# Side-chain replacements in a minibinder against RPB7

The site on DNA-directed RNA polymerase II subunit RPB7 poses a problem of chemical complementarity: a helical binder must cover a surface, built largely from strands, where aliphatic and aromatic side chains lie among polar and charged groups. All structures and binding outcomes here are computational estimates, untested by experiment.

Target: MFYHISLEQEILLHPRYFGPQLLETVKQKLYSEVEGTCTGKYGFVIAVTTIDQIGSGVIQPGQGFVVYPVKYKAIVFRPFKGEVLDAVVKQINKVGMFAEIGPLSCFISHHSIPADMQFCPNGNPPCYKSKDEDVVISGEDKIRLKIVGTRVDATGIFAIGTLMDDYLGLVSN

Starting binder, 79 residues: SRRRERERAVAVLRRILAAIRNGDGEAAARELRRILESERLDDFLDNLARAFGFPENDVNRAYLRDFLKFLLRIAEAQQ

Structure prediction before any mutation:
């Protein structure tokens, strides 16, 4: 879930920032642009740890900006297929469950919920119940899930999970 | 106040990150060990959750604890 990975970012810099403080200006702009963002397949960028390279600037014709390619390392929060992670259930309906894994969203299809768990729309609140009613999963419950895939959309990364194993499902604390 | 406690936790984390960015992994590691061994650790983690926009719950507290442990390993590798 936490990974220390190498990333790249293009930093645009106005010529007014050229001078002996150029390096520090590029670093500060990098931090402000990437930290706290969710970027495509790499997930949620928590913190930059090192800047490995600041490349040569490329002048943008007609704009007056210079583009600096920056290579850096950061700690990211990102689920991968096969990981077993804890999450908090946020929404339950007929098609499945929506849960949160830290800052990221996860969907568990009803096909990925054990067959003995039935959706109860008239529960108060709505829930999934086992046949013997020993297990009830509802909003705000802690669950353990396994990542079966991820999707990238316009808002970032979205996980797909399953409860289909003996060690998965409701977590009692 | 909760706002001041959140701002203090953020300031501590920023100091640790600045030390790592400057190659002073030993200073960052000392601070991280002190925090991880503190009786106030859970309060610190809840303040980080508020600062990161994570909901305050046991799951996210555990994730933020793992984040601090992971950051400690990075700091120790700079030594």

Each variant is made from the running best and compared with it. Replacements always refer to the binder.

## F67P

Binder F67, in helix 4, packs against target F2, I46 and I75. Proline is expected to hurt greatly. No reliable binding mode emerges, probably because proline both disrupts the helix and removes nonpolar bulk.

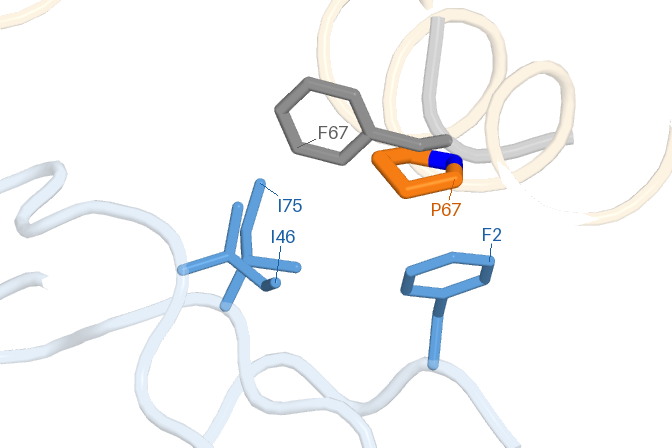
F67P beside target F2, I46 and I75, overlaid on the earlier pose, with the old side chain gray, the new one orange and target residues blue. Each close-up shows one of several predicted models, with close polar atoms joined by dashes; some don't hold up in repeat predictions, and the text doesn't count them.

## L17Y/F70Y

Binder L17, in helix 1, rests on target A47, while F70, in helix 4, covers target F2, Y3, H4 and I75. The variant comes out far behind in the prediction, with no dependable placement. Added bulk at 17 or a buried hydroxyl at 70 could be responsible.

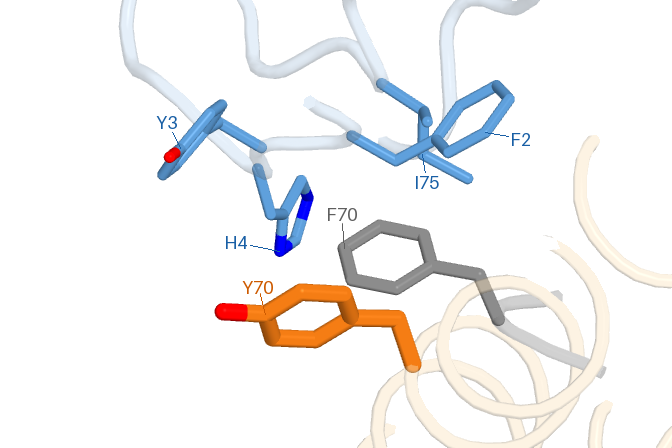
F70Y with target F2, Y3, H4 and I75.

## N57Q/I74D

Binder loop residue N57 grazes target V88, and I74, in helix 4, contacts target H4 and I75. This pair is expected to hurt badly, and the complex is uncertain. Burying a carboxylate against isoleucine is a plausible cost, although neither replacement is tested alone.

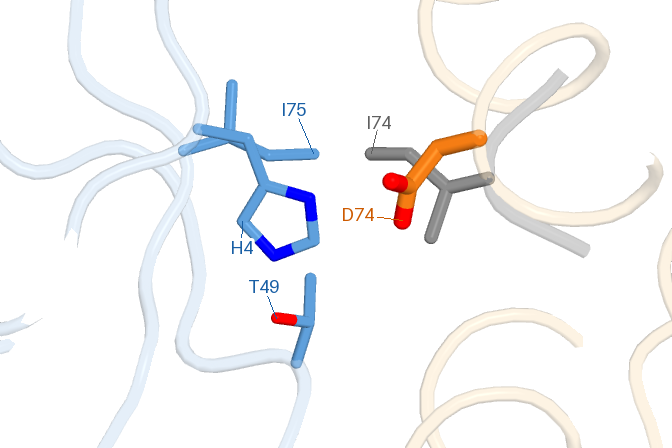
I74D with target H4, T49 and I75.

## F67M

Methionine replaces the ring that meets target F2, I46 and I75. It comes out behind in the prediction and yields no trustworthy pose. Although nonpolar, methionine may be too flexible to define the packing here.

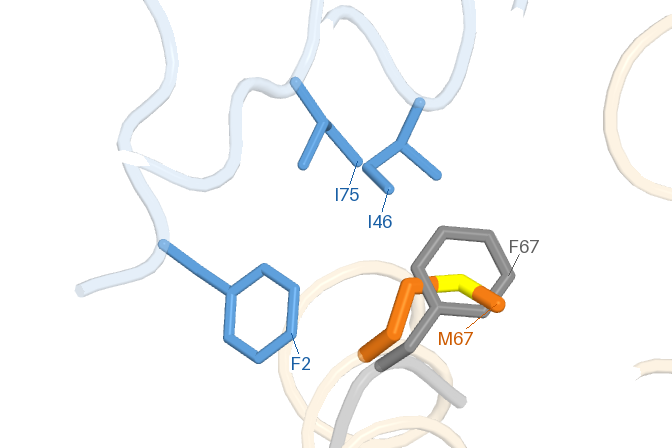
F67M with target F2, I46 and I75.

## F54Y/F70V

Binder loop residue F54 lies against target F44 and P103, and F70 spans target F2, Y3, H4 and I75. The variant comes out far ahead in the prediction and becomes the running best.

Y54 packs on target G102 and P103, while V70 retains only I75. Binder V59 gains target I101, and binder Y63 gains G102 and P103 but loses its hydrogen bond to the D86 backbone. Closer seating against this target loop may explain the gain, but this comparison cannot separate the replacements.

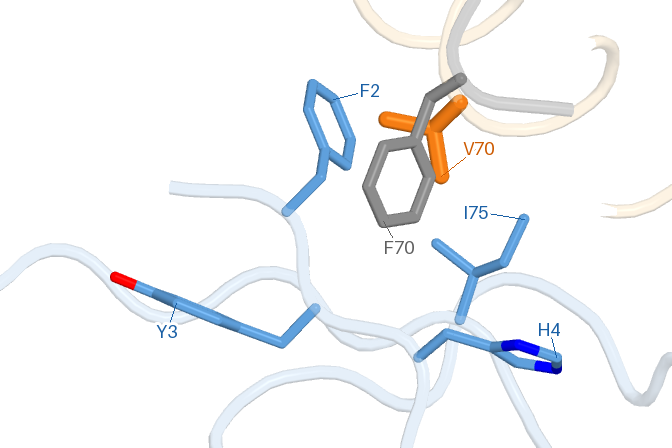
F70V with target F2, Y3, H4 and I75.

## V59R/Y63I

In helix 4, binder V59 touches target D86, A87, V88, I101 and K142, and Y63 touches target F2, F77, I101, G102 and P103. Replacing both is expected to hurt severely. The binder has no convincing placement; arginine may crowd its site, and isoleucine may lack the ring's reach.

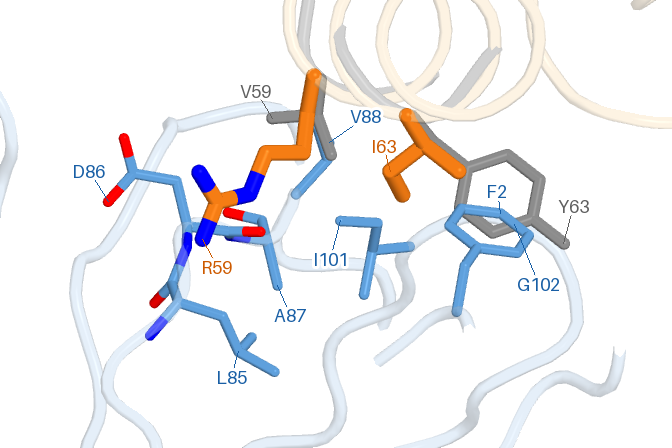
V59R/Y63I overlaid on the earlier pose, with target F2, L85, D86, A87, V88, I101 and G102.

## V59I

Isoleucine adds one carbon to the valine contacting target D86, A87, V88, I101 and K142. The prediction is essentially level, so V59 stays. The same contacts persist, suggesting room for a slightly larger β-branched side chain.

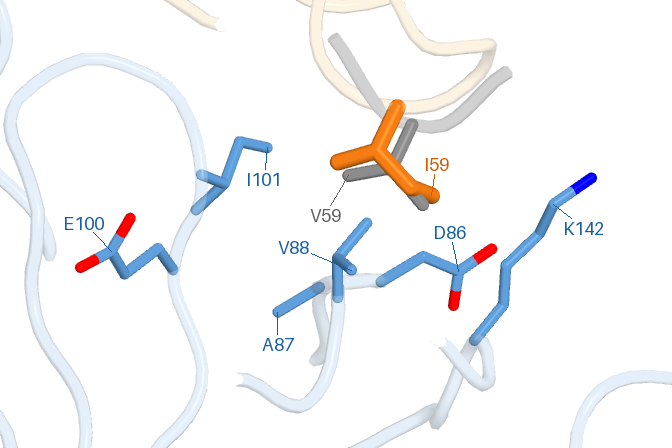
V59I with target D86, A87, V88, E100, I101 and K142.

## I20Q/Y63K

Binder I20, in helix 1, packs against target T49, while Y63 bridges target F2, F77 and the I101–P103 segment. The variant falls far behind in the prediction. The binder sits differently, with Q20 only brushing T49 and K63 meeting target M1. Exchanging packing groups for flexible polar ones probably undermines the original arrangement.

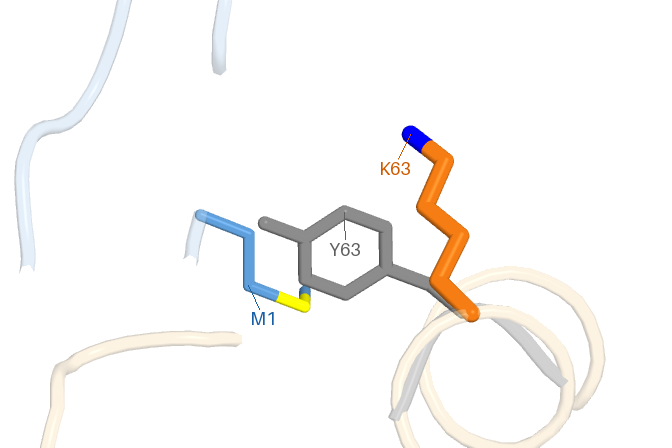
Y63K with target M1, the old binder overlaid on the new pose.

## R21Q

Binder R21, in helix 1, contacts target Y31 and T49, forms a salt bridge with E35 and hydrogen-bonds to the V48 backbone. Glutamine is expected to make little difference, and R21 is retained. Q21 keeps the packing and backbone bond, and a new hydrogen bond to Y31 may offset the lost salt bridge.

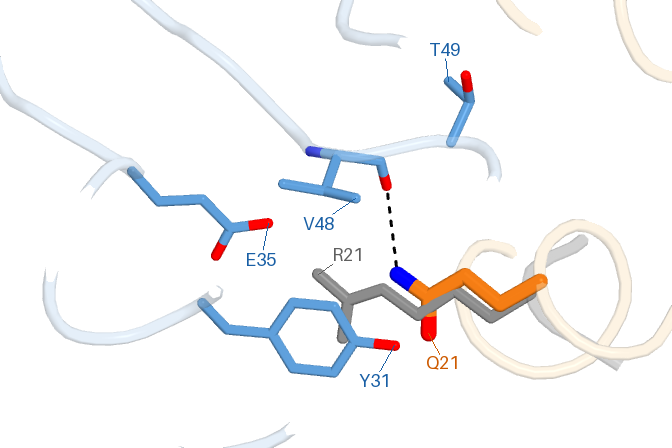
R21Q with target Y31, E35, V48 and T49.

## V59L

Leucine replaces the valine nestled among target D86, A87, V88, I101 and K142. It is expected to hurt greatly, and no credible pose results. Since its isomer isoleucine is tolerated, shape probably matters: leucine branches farther from the backbone.

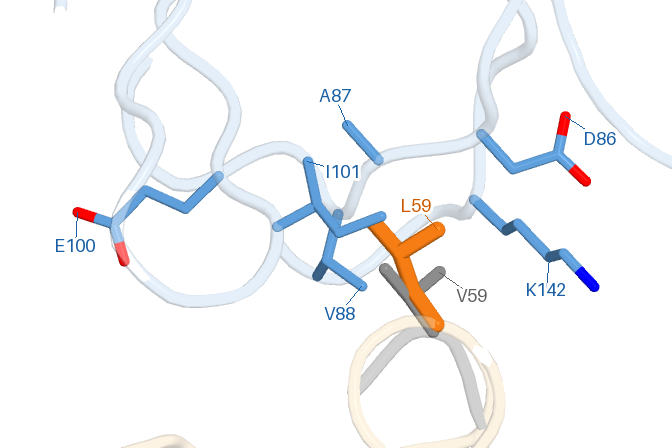
V59L overlaid on the earlier pose, with target D86, A87, V88, E100, I101 and K142.

## Y54F/N57D

Binder Y54 contacts target G102 and P103, and N57 now packs against target V88. The pair comes out far behind in the prediction.

F54 keeps those partners and, like binder F52, reaches target I46, but D57 scarcely meets V88. Binder Y63 regains its bond to the D86 backbone while losing P103, V59 loses I101, and N60 loses its hydrogen bond to the G102 backbone. This partly reverses the earlier rearrangement, hinting that the hydroxyl at 54 matters, though the added charge may contribute.

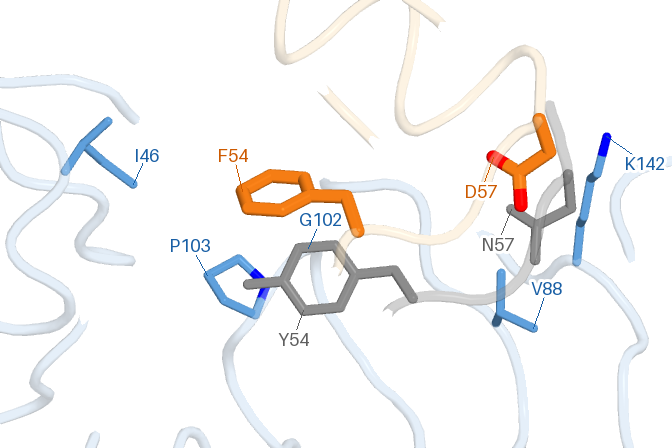
Y54F/N57D with target I46, V88, G102, P103 and K142.

## N60F/Q78P

In helix 4, binder N60 hydrogen-bonds to the target G102 backbone, and Q78 lightly touches target T50. The replacements are expected to hurt substantially. Neither new residue holds a steady contact, binder V59 loses target I101, and binder Y63 loses F77 and G102. The missing hydrogen bond, a helix distorted by proline, or both could be responsible.

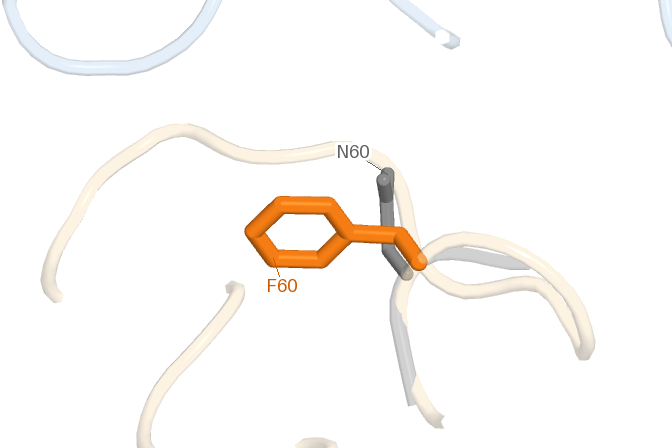
N60F, the old binder overlaid on the new pose, with no target residue near enough to draw.

## E5D/V70F

Binder E5, in helix 1, has no stable target contact, and V70 touches only target I75. The variant comes out ahead in the prediction and is the new running best.

D5 also makes no steady contact, while F70 recovers target F2, Y3 and H4. The broader coverage is the likelier cause, although E5D is not isolated. This also suggests that F54Y drove the earlier gain despite F70V.

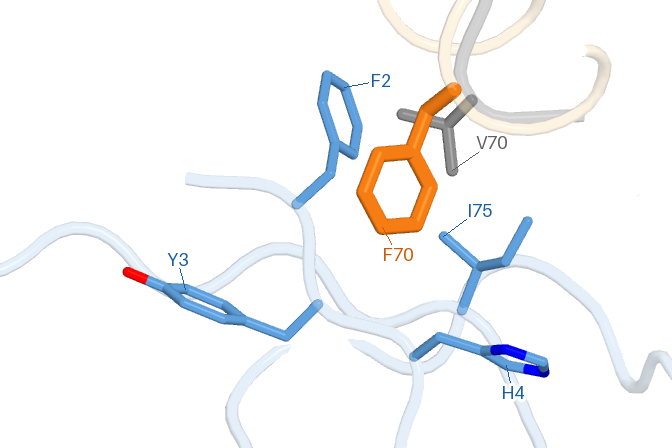
V70F with target F2, Y3, H4 and I75.

## N57I/V59N

Binder N57 rests on target V88, and V59 on target D86, A87, V88, I101 and K142. The prediction puts this variant far behind. I57 keeps V88, but N59 loses V88 and I101, suggesting that an amide poorly suits these aliphatic partners. A contribution from N57I remains possible.

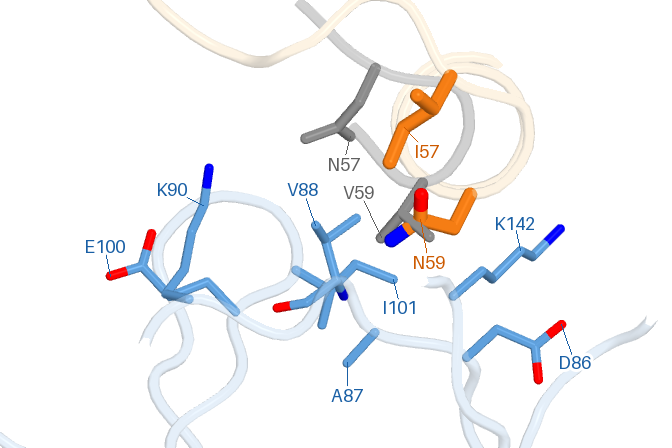
N57I/V59N with target D86, A87, V88, K90, E100, I101 and K142.

## F67L

Leucine replaces the phenylalanine against target F2, I46 and I75. It is expected to help and is carried forward. L67 has the same partners, so the contacts alone do not explain the gain. Leucine may fit more compactly than phenylalanine and more firmly than methionine, though methionine was tried in a different background.

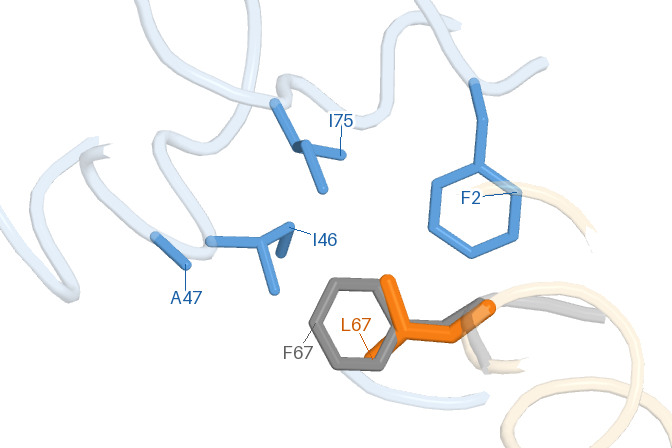
F67L with target F2, I46, A47 and I75.

## N60F

This time the asparagine bonded to the target G102 backbone is replaced alone. The variant comes out far behind in the prediction. F60 packs against G102 but cannot donate the hydrogen bond; binder Y54 loses target G102 and P103, and binder N57 loses V88. The ring probably displaces the neighboring binder loop.

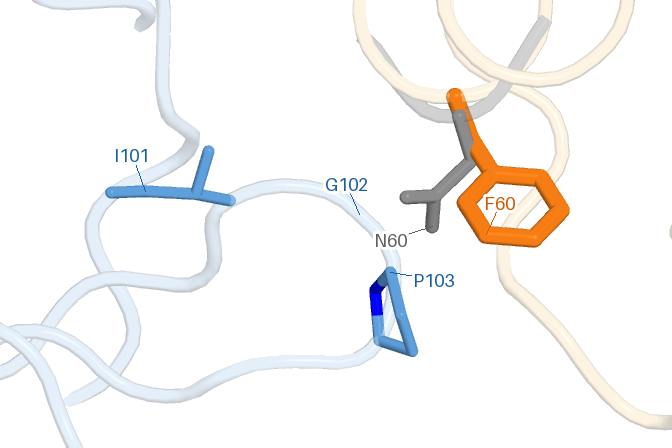
N60F with target I101, G102 and P103.

## Final design

The best design overall carries E5D/F54Y/F67L. It comes out far ahead of the start in the prediction, with a confidently modelled interface.

Final binder: SRRRDRERAVAVLRRILAAIRNGDGEAAARELRRILESERLDDFLDNLARAFGYPENDVNRAYLRDLLKFLLRIAEAQQ

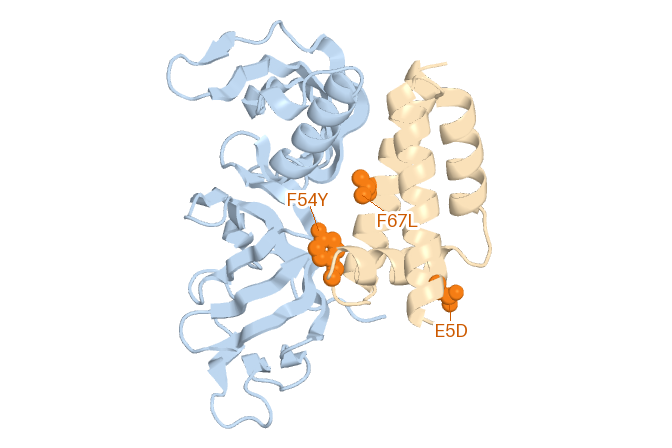
The final complex, with the target pale blue, the binder pale orange and side chains differing from the start as orange spheres.

## What the target asks of a binder

The predictions favor a largely nonpolar face on binder helix 4: leucine at 67 against target F2, I46 and I75, phenylalanine at 70 across F2–H4 and I75, and aliphatic L71 and I74 beside I75. Binder position 59 suits β-branched valine or isoleucine against target D86–V88 and I101. Around target G102 and P103, the favored arrangement combines binder Y54 and Y63 with a backbone hydrogen bond from N60. In helix 1, binder L17 and I20 cover target A47 and T49, while arginine or glutamine at 21 can bond to the V48 backbone.

The predictions disfavor proline or methionine at 67, leucine at 59 and phenylalanine at 60. On the less certain evidence of paired replacements, they also argue against polar or charged residues at 59 and 74, losing the ring at 63, and enlarging 17 or adding a hydroxyl at 70.